Shaping a nanobody against an AraC family regulator

The surface of a helical protein poses a mixed chemical problem: charged and polar groups that prefer water lie beside aromatic and aliphatic side chains, and a binder has to accommodate both. Here that surface belongs to an AraC family transcriptional regulator from Bacillota, possibly a single domain of it.

Target sequence: MSFYHILEYIDSHSSEPLEVQELARLCHMSYSHFAKLFRENYGRSCKEYIKYIRLNKAQDLLVNSDLDIDYIAQETGFYDSSHFIRQYKSWRGITPKQERKFIVS

Starting nanobody: QVQLQESGGGLVQAGGSLRLSCAVSGSVSSILIMGWYRQAPGKQREFVASILSDGSTSYRDSVKGRFTISRDNAKNTVYLQMNSLKPEDTAVYYCNAITLRSRPTWRIYDYWGQGTQVTVSS

In silico complex, binder last:
């Protein structure tokens, strides 16, 4: 796989376990080379990028559906709801439940 | 679709400052990352700075402390304040947007401006 398709690959597989070492192997690169190239092209680690994509997809589902919080966590690739809620709150400053309440007015 | 328009480039003496602007229009709510890249003659395009929708920033080491990326969400405009400019900063500077669209399926799209020339004389 060409490195320049890596964002599309991450996007389409974000709900699955994504190991940075395996992404590097898909691009025919060492871990070190992949990590350097990814940071040079996108300004952050691949792991940080994956988390950011998952959180944005989760926010889209929160805003545009009535899906359960537990289902959203699973659908967007988080280990469990507790982990999702902590990461979301760290990112947004409010919990997923609070985010949804601000939409309904 | 996102459209990007850079401005603010020019000729400046070493030690001087410039402020680049990137006006963003179109589907701006889908933007995950805004960034600045640069390409000097005979070199590959390189990352300069980026800012996420949550306001967090990243910088190339050689510009950290001299350049500041910021945004004005009301105007959908991203800025690069470049201070203490060096001849090595001479390049065409490109604005970049990475978007995530949810409909009909989630897809990543990568958009580039046409670039603005920055020339730093010694």
């Amino acid at each position: 796989m060409s490195f320049y398709h890596i964002l599309e690959y991450i996007d389409s597989h974000s709900s699955e376990p994504l190991e940075v070492q395996e992404l590097a192997r898909l691009c025919h690169m060492s871990y070190s080379h992949f990590a350097k190239l990814f940071r040079e092209n996108y300004g952050r680690s691949c792991k940080e990028y994956i988390k950011y994509i998952r959180l944005n997809k989760a926010q889209d589902l929160l805003v545009n559906s009535d899906l359960d919080i537990d289902y959203i966590a699973q659908e967007t690739g988080f280990y469990d709801s507790s982990h999702f809620i902590r990461q979301y709150k760290s990112w947004r400053g409010i919990t997923p439940k609070q985010e949804r309440k601000f939409i309904v007015s | 679709q996102v459209q990007l328009q850079e401005s603010g480039g020019g000729l400046v003496q070493a030690g001087g400052s410039l402020r680049l602007s990137c006006a963003v229009s179109g589907s701006v709510s889908s933007i995950l990352i805004m960034g600045w890249y640069r390409q000097a003659p005979g070199k590959q395009r390189e990352f300069v700075a980026s800012i996420l929708s949550d306001g967090s920033t990243s910088y190339r080491d050689s510009v950290k402390g001299r350049f500041t990326i910021s945004r004005d969400n009301a105007k959908n405009t991203v800025y690069l304040q470049m201070n203490s400019l060096k001849p090595e900063d001479t390049a065409v500077y490109y604005c970049n947007a990475i978007t995530l669209r949810s409909r009909p399926t989630w897809r990543i799209y990568d958009y580039w401006g046409q670039g603005t020339q920055v020339t730093v004389s010694s």

Every structure and every change in binding described here is computed rather than measured. Residues are numbered sequentially along each chain, without an antibody numbering scheme.

At the start, the nanobody's CDR1 loop lies against target Tyr49, Tyr52 and Asn56. CDR2 reaches target Gly43, Arg44, Tyr52 and Trp91, CDR3 meets target Asp11, Lys57 and Leu61, and the framework covers target Asn41 to Gly43. Each trial alters the best nanobody so far, called the parent.

Q: Binder Leu52 in CDR2 rests on target Arg44 and Tyr52, while Ser102 in CDR3 only grazes target Asp60. What do L52I and S102Q do together?

A: Predicted affinity decreases sharply, and the parent stays. The complex cannot be modelled reliably, so there are no new contacts to interpret, and neither substitution can be blamed alone.

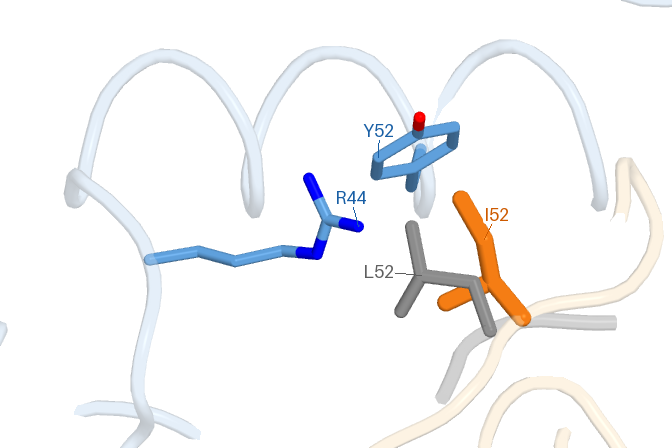
L52I beside target Arg44 and Tyr52, with the old side chain gray, the new one orange and target residues blue. The close-ups each come from a single predicted structure, whose polar contacts are dashed; a bond that most other predictions lack is treated as absent in the text.

Q: Binder Ser53 in CDR2 hydrogen-bonds to target Tyr52 through both backbone and side chain. How does S53T fare?

A: It ties in silico, and serine stays. Threonine makes the same bonds, suggesting that its hydroxyl serves equally well and its extra methyl adds little.

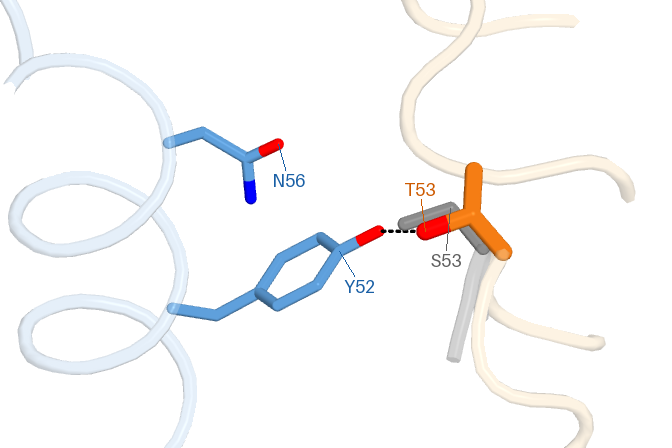
S53T with target Tyr52 and Asn56.

Q: Binder Ser50 in CDR2 hydrogen-bonds to target Arg44. What follows from S50L?

A: The substitution is expected to hurt and is dropped. No dependable binding geometry emerges. Leucine lacks the hydroxyl for that bond and may also be too bulky here.

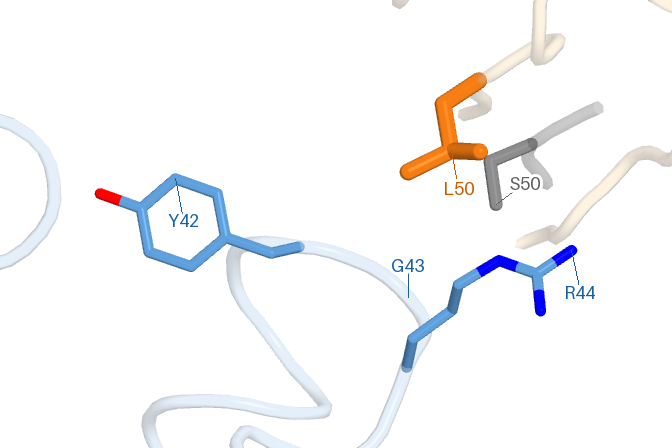
S50L with target Tyr42, Gly43 and Arg44.

Q: Binder Ile108 in CDR3 lies against target Asp11. What is the effect of I108Y?

A: The variant underperforms the parent in silico. Tyrosine spreads across target Leu7, Glu8 and Asp11, and binder Ser102 gains a hydrogen bond to target Asp60. These added contacts do not explain the decline. Isoleucine stays.

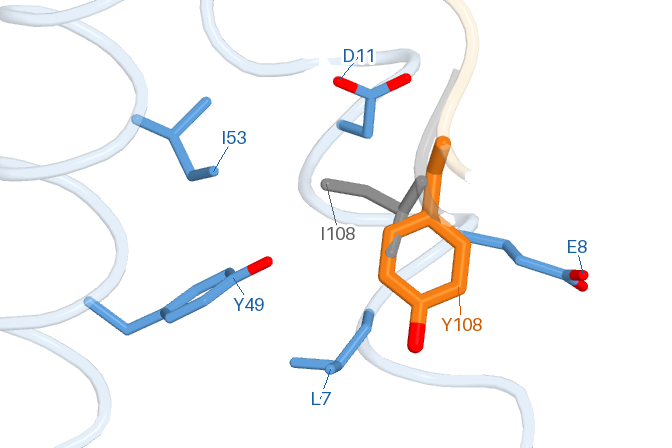
I108Y with target Leu7, Glu8 and Asp11.

Q: In CDR2, binder Asp54 touches and hydrogen-bonds to target Trp91, while Ser58 sits against target Gly43 and bonds to its backbone. What happens with D54F and S58A?

A: Predicted affinity increases, and both substitutions enter the parent. Phe54 lies against target Trp91 and Arg92, and Ala58 against target Gly43 and Arg44. The backbone of binder Ser56 now bonds to target Arg44, and binder Ile108 reaches target Ile53. A closer fit of the loop may outweigh the lost hydrogen bonds, but the credit belongs to the pair.

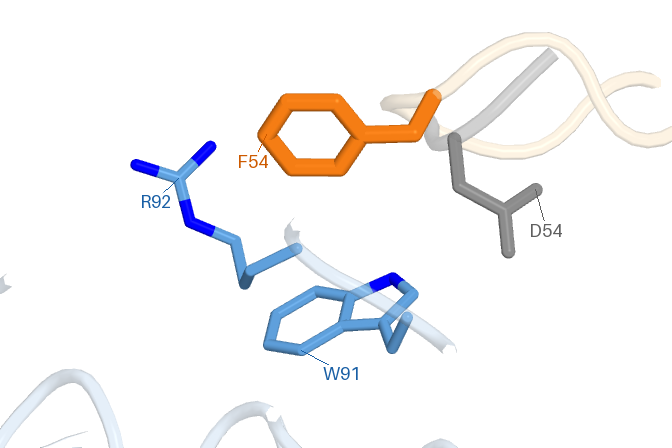
D54F with target Trp91 and Arg92.

Q: Binder Ile108 now contacts target Asp11 and Ile53, with a backbone hydrogen bond to the aspartate. Does I108L matter?

A: The two are about level by the score, so the parent stands. Leucine reproduces these contacts, and the site appears to accept either aliphatic shape.

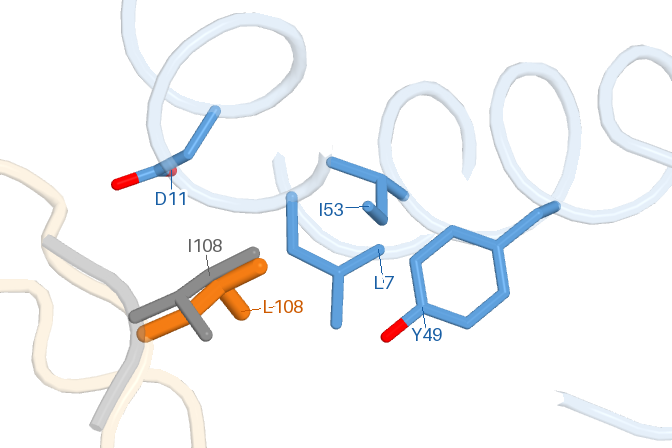
I108L with target Leu7, Asp11, Tyr49 and Ile53.

Q: Binder Leu32 in CDR1 touches target Asn56, and its backbone bonds to target Tyr52. How does L32I compare?

A: It is superior by the score and becomes the parent. Ile32 keeps those interactions and also rests against target Tyr52. Branching nearer the backbone probably fits this stretch of helix more snugly.

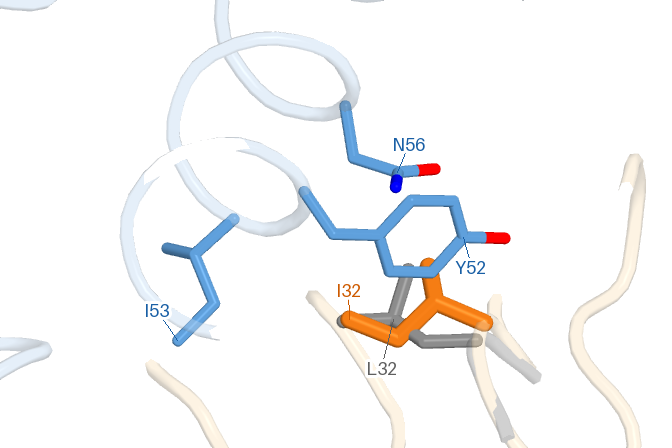
L32I with target Tyr52, Ile53 and Asn56.

Q: Binder Trp106 in CDR3 covers target Lys57, Leu61 and Thr76 and hydrogen-bonds to target Asp60. What does W106E bring?

A: Predicted affinity decreases, so tryptophan stays. Glutamate gives up those contacts and merely brushes target Asp11. A carboxylate is probably a poor cover for a partly nonpolar patch that already holds an aspartate.

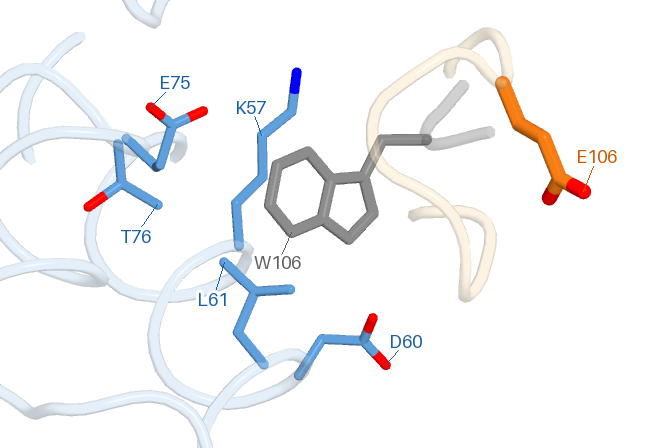
W106E with target Lys57, Asp60, Leu61 and Thr76.

Q: Binder Leu52 still sits against target Arg44 and Tyr52. What comes of L52D, which offers the arginine an opposite charge?

A: It is far inferior by the score and is discarded. Asp52 touches target Tyr52 but forms no salt bridge. Binder Ser53 loses its backbone bond to that tyrosine, and binder Phe47 and Ala58 lose contact with target Asn41 and Gly43, respectively. Leucine's nonpolar bulk seems to seat this whole region.

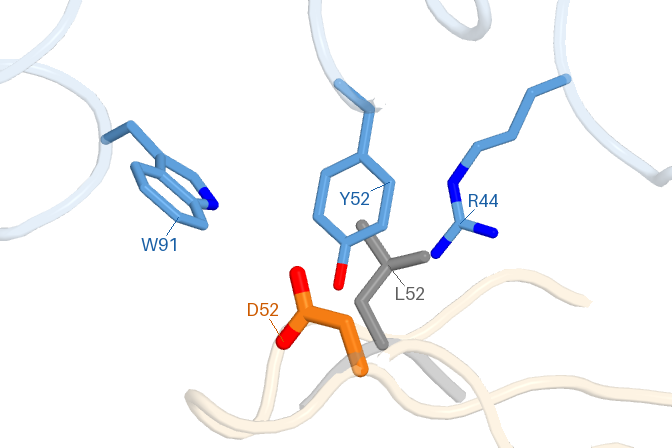
L52D with target Arg44, Tyr52 and Trp91.

Q: Binder Arg103 in CDR3 has no lasting contact with the target. What does R103W change?

A: The variant outperforms the parent in silico and replaces it. Trp103 leans on target Leu61, while its backbone and binder Ser102 both hydrogen-bond to target Asp60. Covering the leucine plausibly helps settle the loop against the helix.

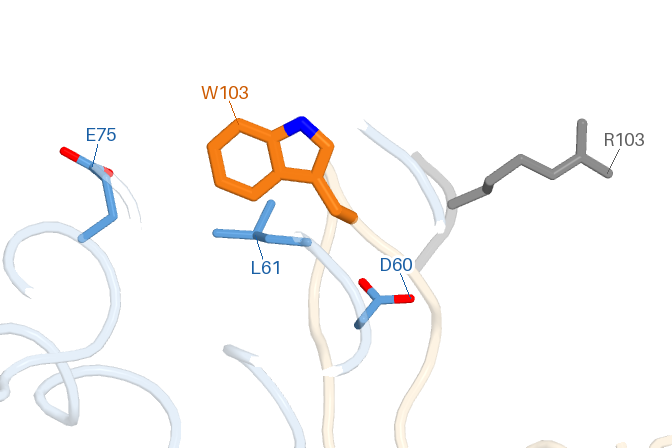
R103W with target Asp60, Leu61 and Glu75, the old binder laid onto the new pose.

Q: With binder Trp103 against target Leu61 and its backbone bonded to target Asp60, how does W103S perform?

A: It underperforms in silico, and Trp103 is retained. Serine keeps the backbone bond and adds a side-chain bond to the same aspartate, and binder Ile108 picks up target Ile53. The contact between position 103 and target Leu61 disappears, however, and is apparently worth more than these gains.

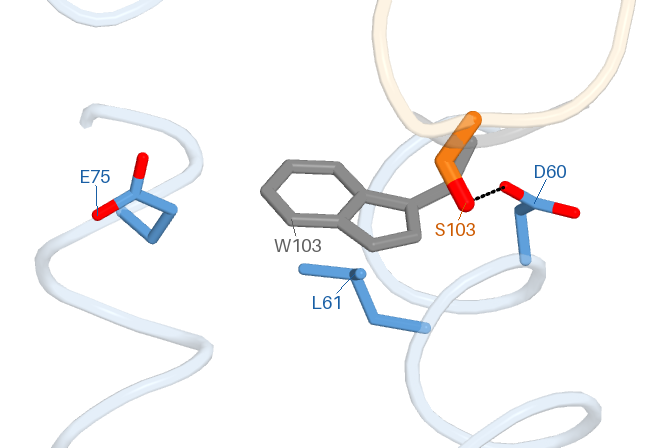
W103S with target Asp60, Leu61 and Glu75.

Q: Binder Phe54 contacts target Trp91 and Arg92, and its backbone bonds to the tryptophan. Where does F54N lead?

A: Predicted affinity is essentially unchanged, and phenylalanine stays. Asn54 touches target Trp91 and bonds to its backbone, while binder Ser53 regains a side-chain bond to target Tyr52. Polar interactions may compensate for the ring, which cautions against crediting the earlier paired gain to phenylalanine alone.

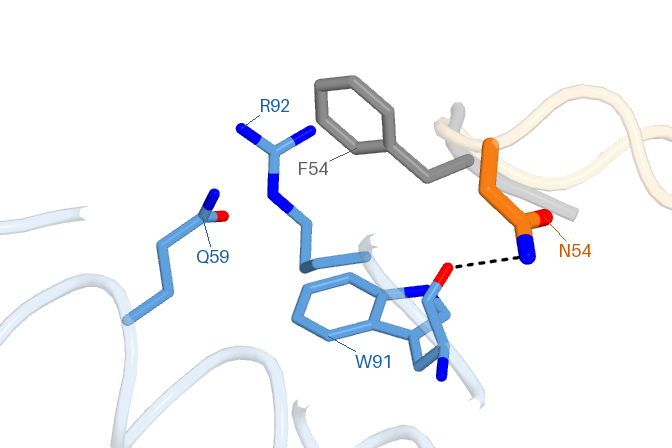
F54N with target Gln59, Trp91 and Arg92.

Q: Binder Leu100 in CDR3 nestles against target Asn56 and Lys57. What results from L100G?

A: A large decrease in predicted affinity rules it out. Glycine makes no persistent contact, and the loop's interactions shift. Binder Trp103 loses target Asp60 and Leu61, binder Trp106 trades its bond to target Asp60 for one to Asp11 and touches Asn56, and the backbone of binder Ser102 bonds to target Asp60. Leucine probably holds CDR3 in position.

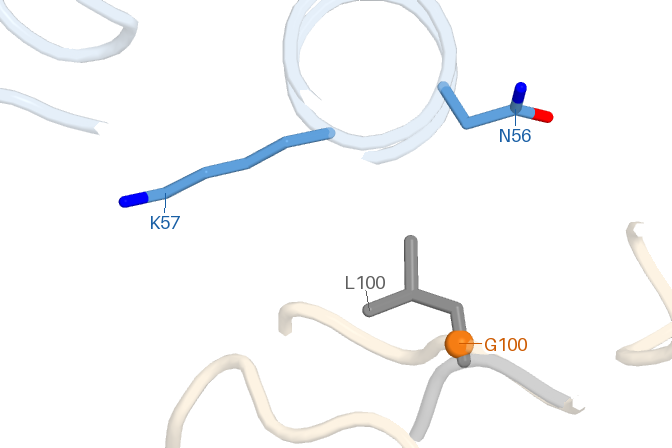
L100G with target Asn56 and Lys57.

Q: Binder Ile108 touches target Asp11 and bonds to it through the backbone. What about I108D?

A: This is expected to hurt badly and is not kept. The nanobody can no longer be placed with confidence. Repulsion from target Asp11 and the loss of nonpolar surface are plausible causes.

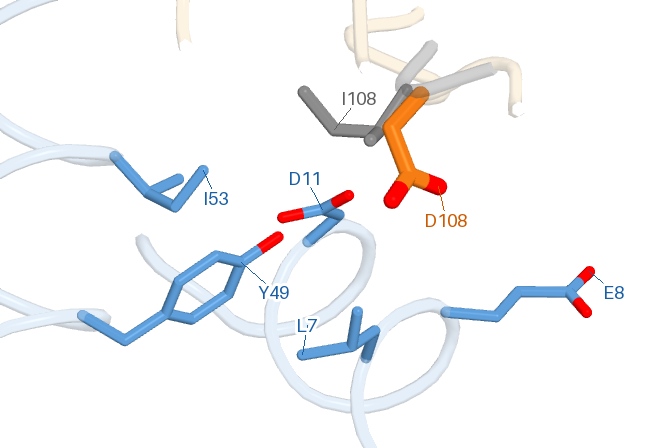
I108D with target Leu7, Glu8, Asp11 and Ile53.

Q: Binder Leu100 remains against target Asn56 and Lys57. How does a small polar side chain do there, in L100S?

A: It underperforms heavily in silico, leaving the parent in place. Serine finds no stable partner. Binder Phe54 loses its backbone bond to target Trp91, although binder Ile108 gains contact with target Ile53. Since serine and glycine both fare poorly, missing bulk is a likelier explanation than glycine's flexibility alone.

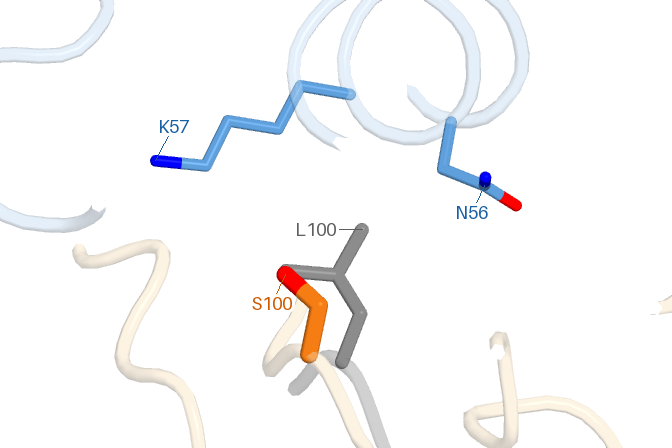
L100S with target Asn56 and Lys57.

Q: Binder Ile51 in CDR2 makes only glancing contact with target Arg44. What does I51D do?

A: It is expected neither to help nor to hurt, and is not adopted. Aspartate stays just as marginal to the arginine, so this side chain probably contributes little to the interface. That does not show whether the nanobody's fold would tolerate the charge.

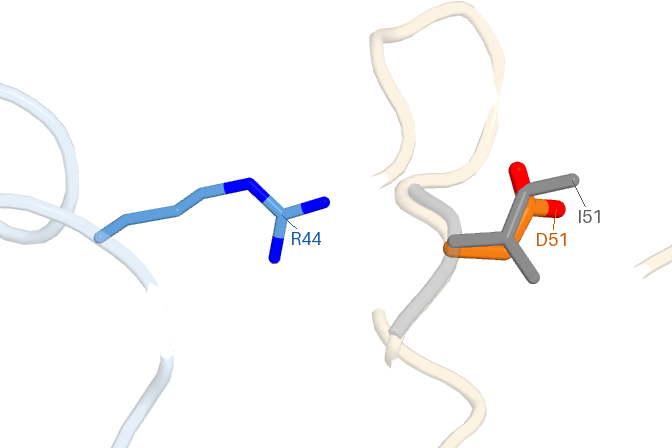
I51D with target Arg44.

Q: Binder Trp106 spans target Lys57, Leu61 and Thr76 and bonds to target Asp60. How does the smaller ring of W106Y compare?

A: It roughly matches the parent by the score, so tryptophan remains. Tyrosine contacts target Lys57, Asp60 and Leu61 and bonds to the lysine's backbone. Binder Arg107 gains a salt bridge with target Asp11, and binder Ile108 meets target Ile53. Gains and losses seem to balance.

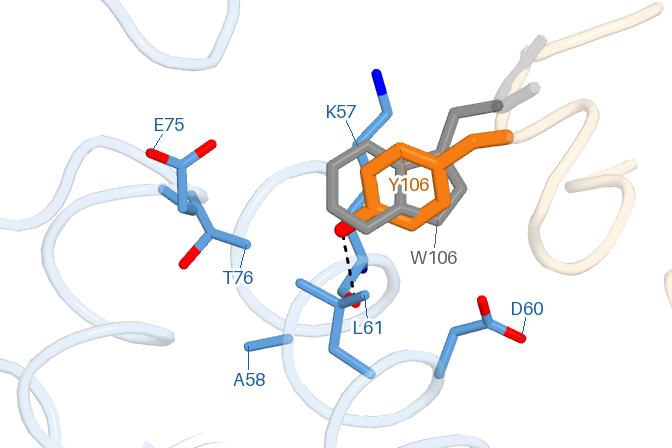
W106Y with target Lys57, Asp60, Leu61 and Thr76.

Q: Binder Ile32 rests on target Tyr52 and Asn56, its backbone bonded to the tyrosine. What happens with the similarly branched threonine of I32T?

A: Predicted affinity decreases steeply, and isoleucine is kept. The local contacts survive, but binder Ser102 loses its bond to target Asp60 and binder Ile108 its backbone bond to target Asp11. Branching alone appears insufficient without nonpolar bulk, though the contacts do not reveal how the effect reaches CDR3.

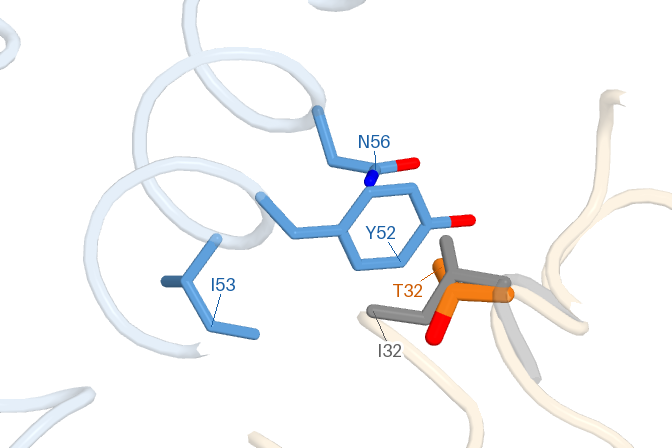
I32T with target Tyr52, Ile53 and Asn56.

Q: Binder Trp106 still lies over target Lys57, Leu61 and Thr76, bonded to target Asp60. What does an aliphatic side chain do, in W106L?

A: It outperforms the parent in silico and is carried forward. Leu106 fits against target Lys57, Asp60 and Leu61, and its own backbone bonds to the lysine. Binder Arg107 forms a salt bridge with target Asp11. That bridge also appears with tyrosine, without a net gain, so leucine's compact nonpolar fit may be what makes the difference.

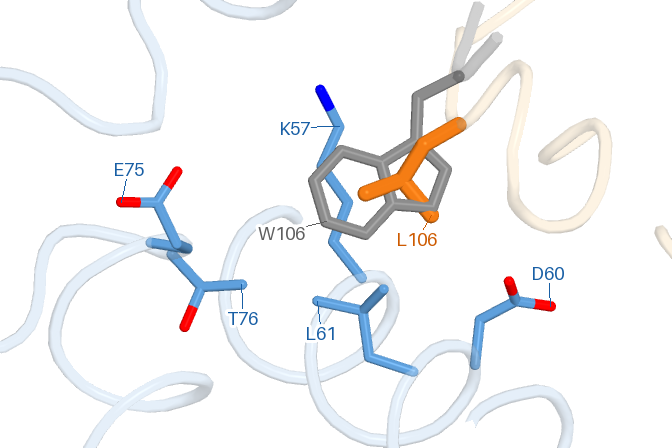
W106L with target Lys57, Asp60, Leu61 and Thr76.

The best design overall carries L32I, D54F, S58A, R103W and W106L. It is far superior to the starting nanobody by the score, and its interface is predicted with confidence.

Final nanobody: QVQLQESGGGLVQAGGSLRLSCAVSGSVSSIIIMGWYRQAPGKQREFVASILSFGSTAYRDSVKGRFTISRDNAKNTVYLQMNSLKPEDTAVYYCNAITLRSWPTLRIYDYWGQGTQVTVSS

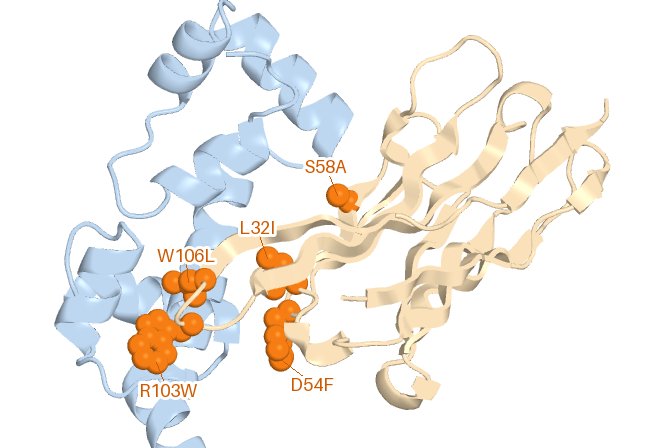
The final complex, with the target pale blue, the binder pale orange and the side chains that differ from the start as orange spheres.

The predictions favor a binder that lays nonpolar side chains along this mixed surface. The clearest supports are binder Ile32 on target Tyr52 and Asn56, binder Leu52 on target Arg44 and Tyr52, and binder Leu100 on target Asn56, Lys57 and Asp60. Around target Leu61, they favor tryptophan at binder position 103 and leucine at 106. Binder position 108 takes isoleucine or leucine beside target Asp11 and Ile53.

Polar contacts complete the modelled interface: binder Ser50 bonds to target Arg44, binder Ser102 to target Asp60, and binder Arg107 pairs with target Asp11. Binder position 53 accepts serine or threonine, and with Ala58 present, position 54 accepts phenylalanine or asparagine against target Trp91.

In the binder, the predictions argue against acidic side chains at 52, 106 and 108, glycine or serine at 100, threonine at 32, leucine at 50 and tyrosine at 108. Even beside this target's charged residues, they often favor a well-fitted nonpolar side chain over an opposite charge or an extra hydrogen bond.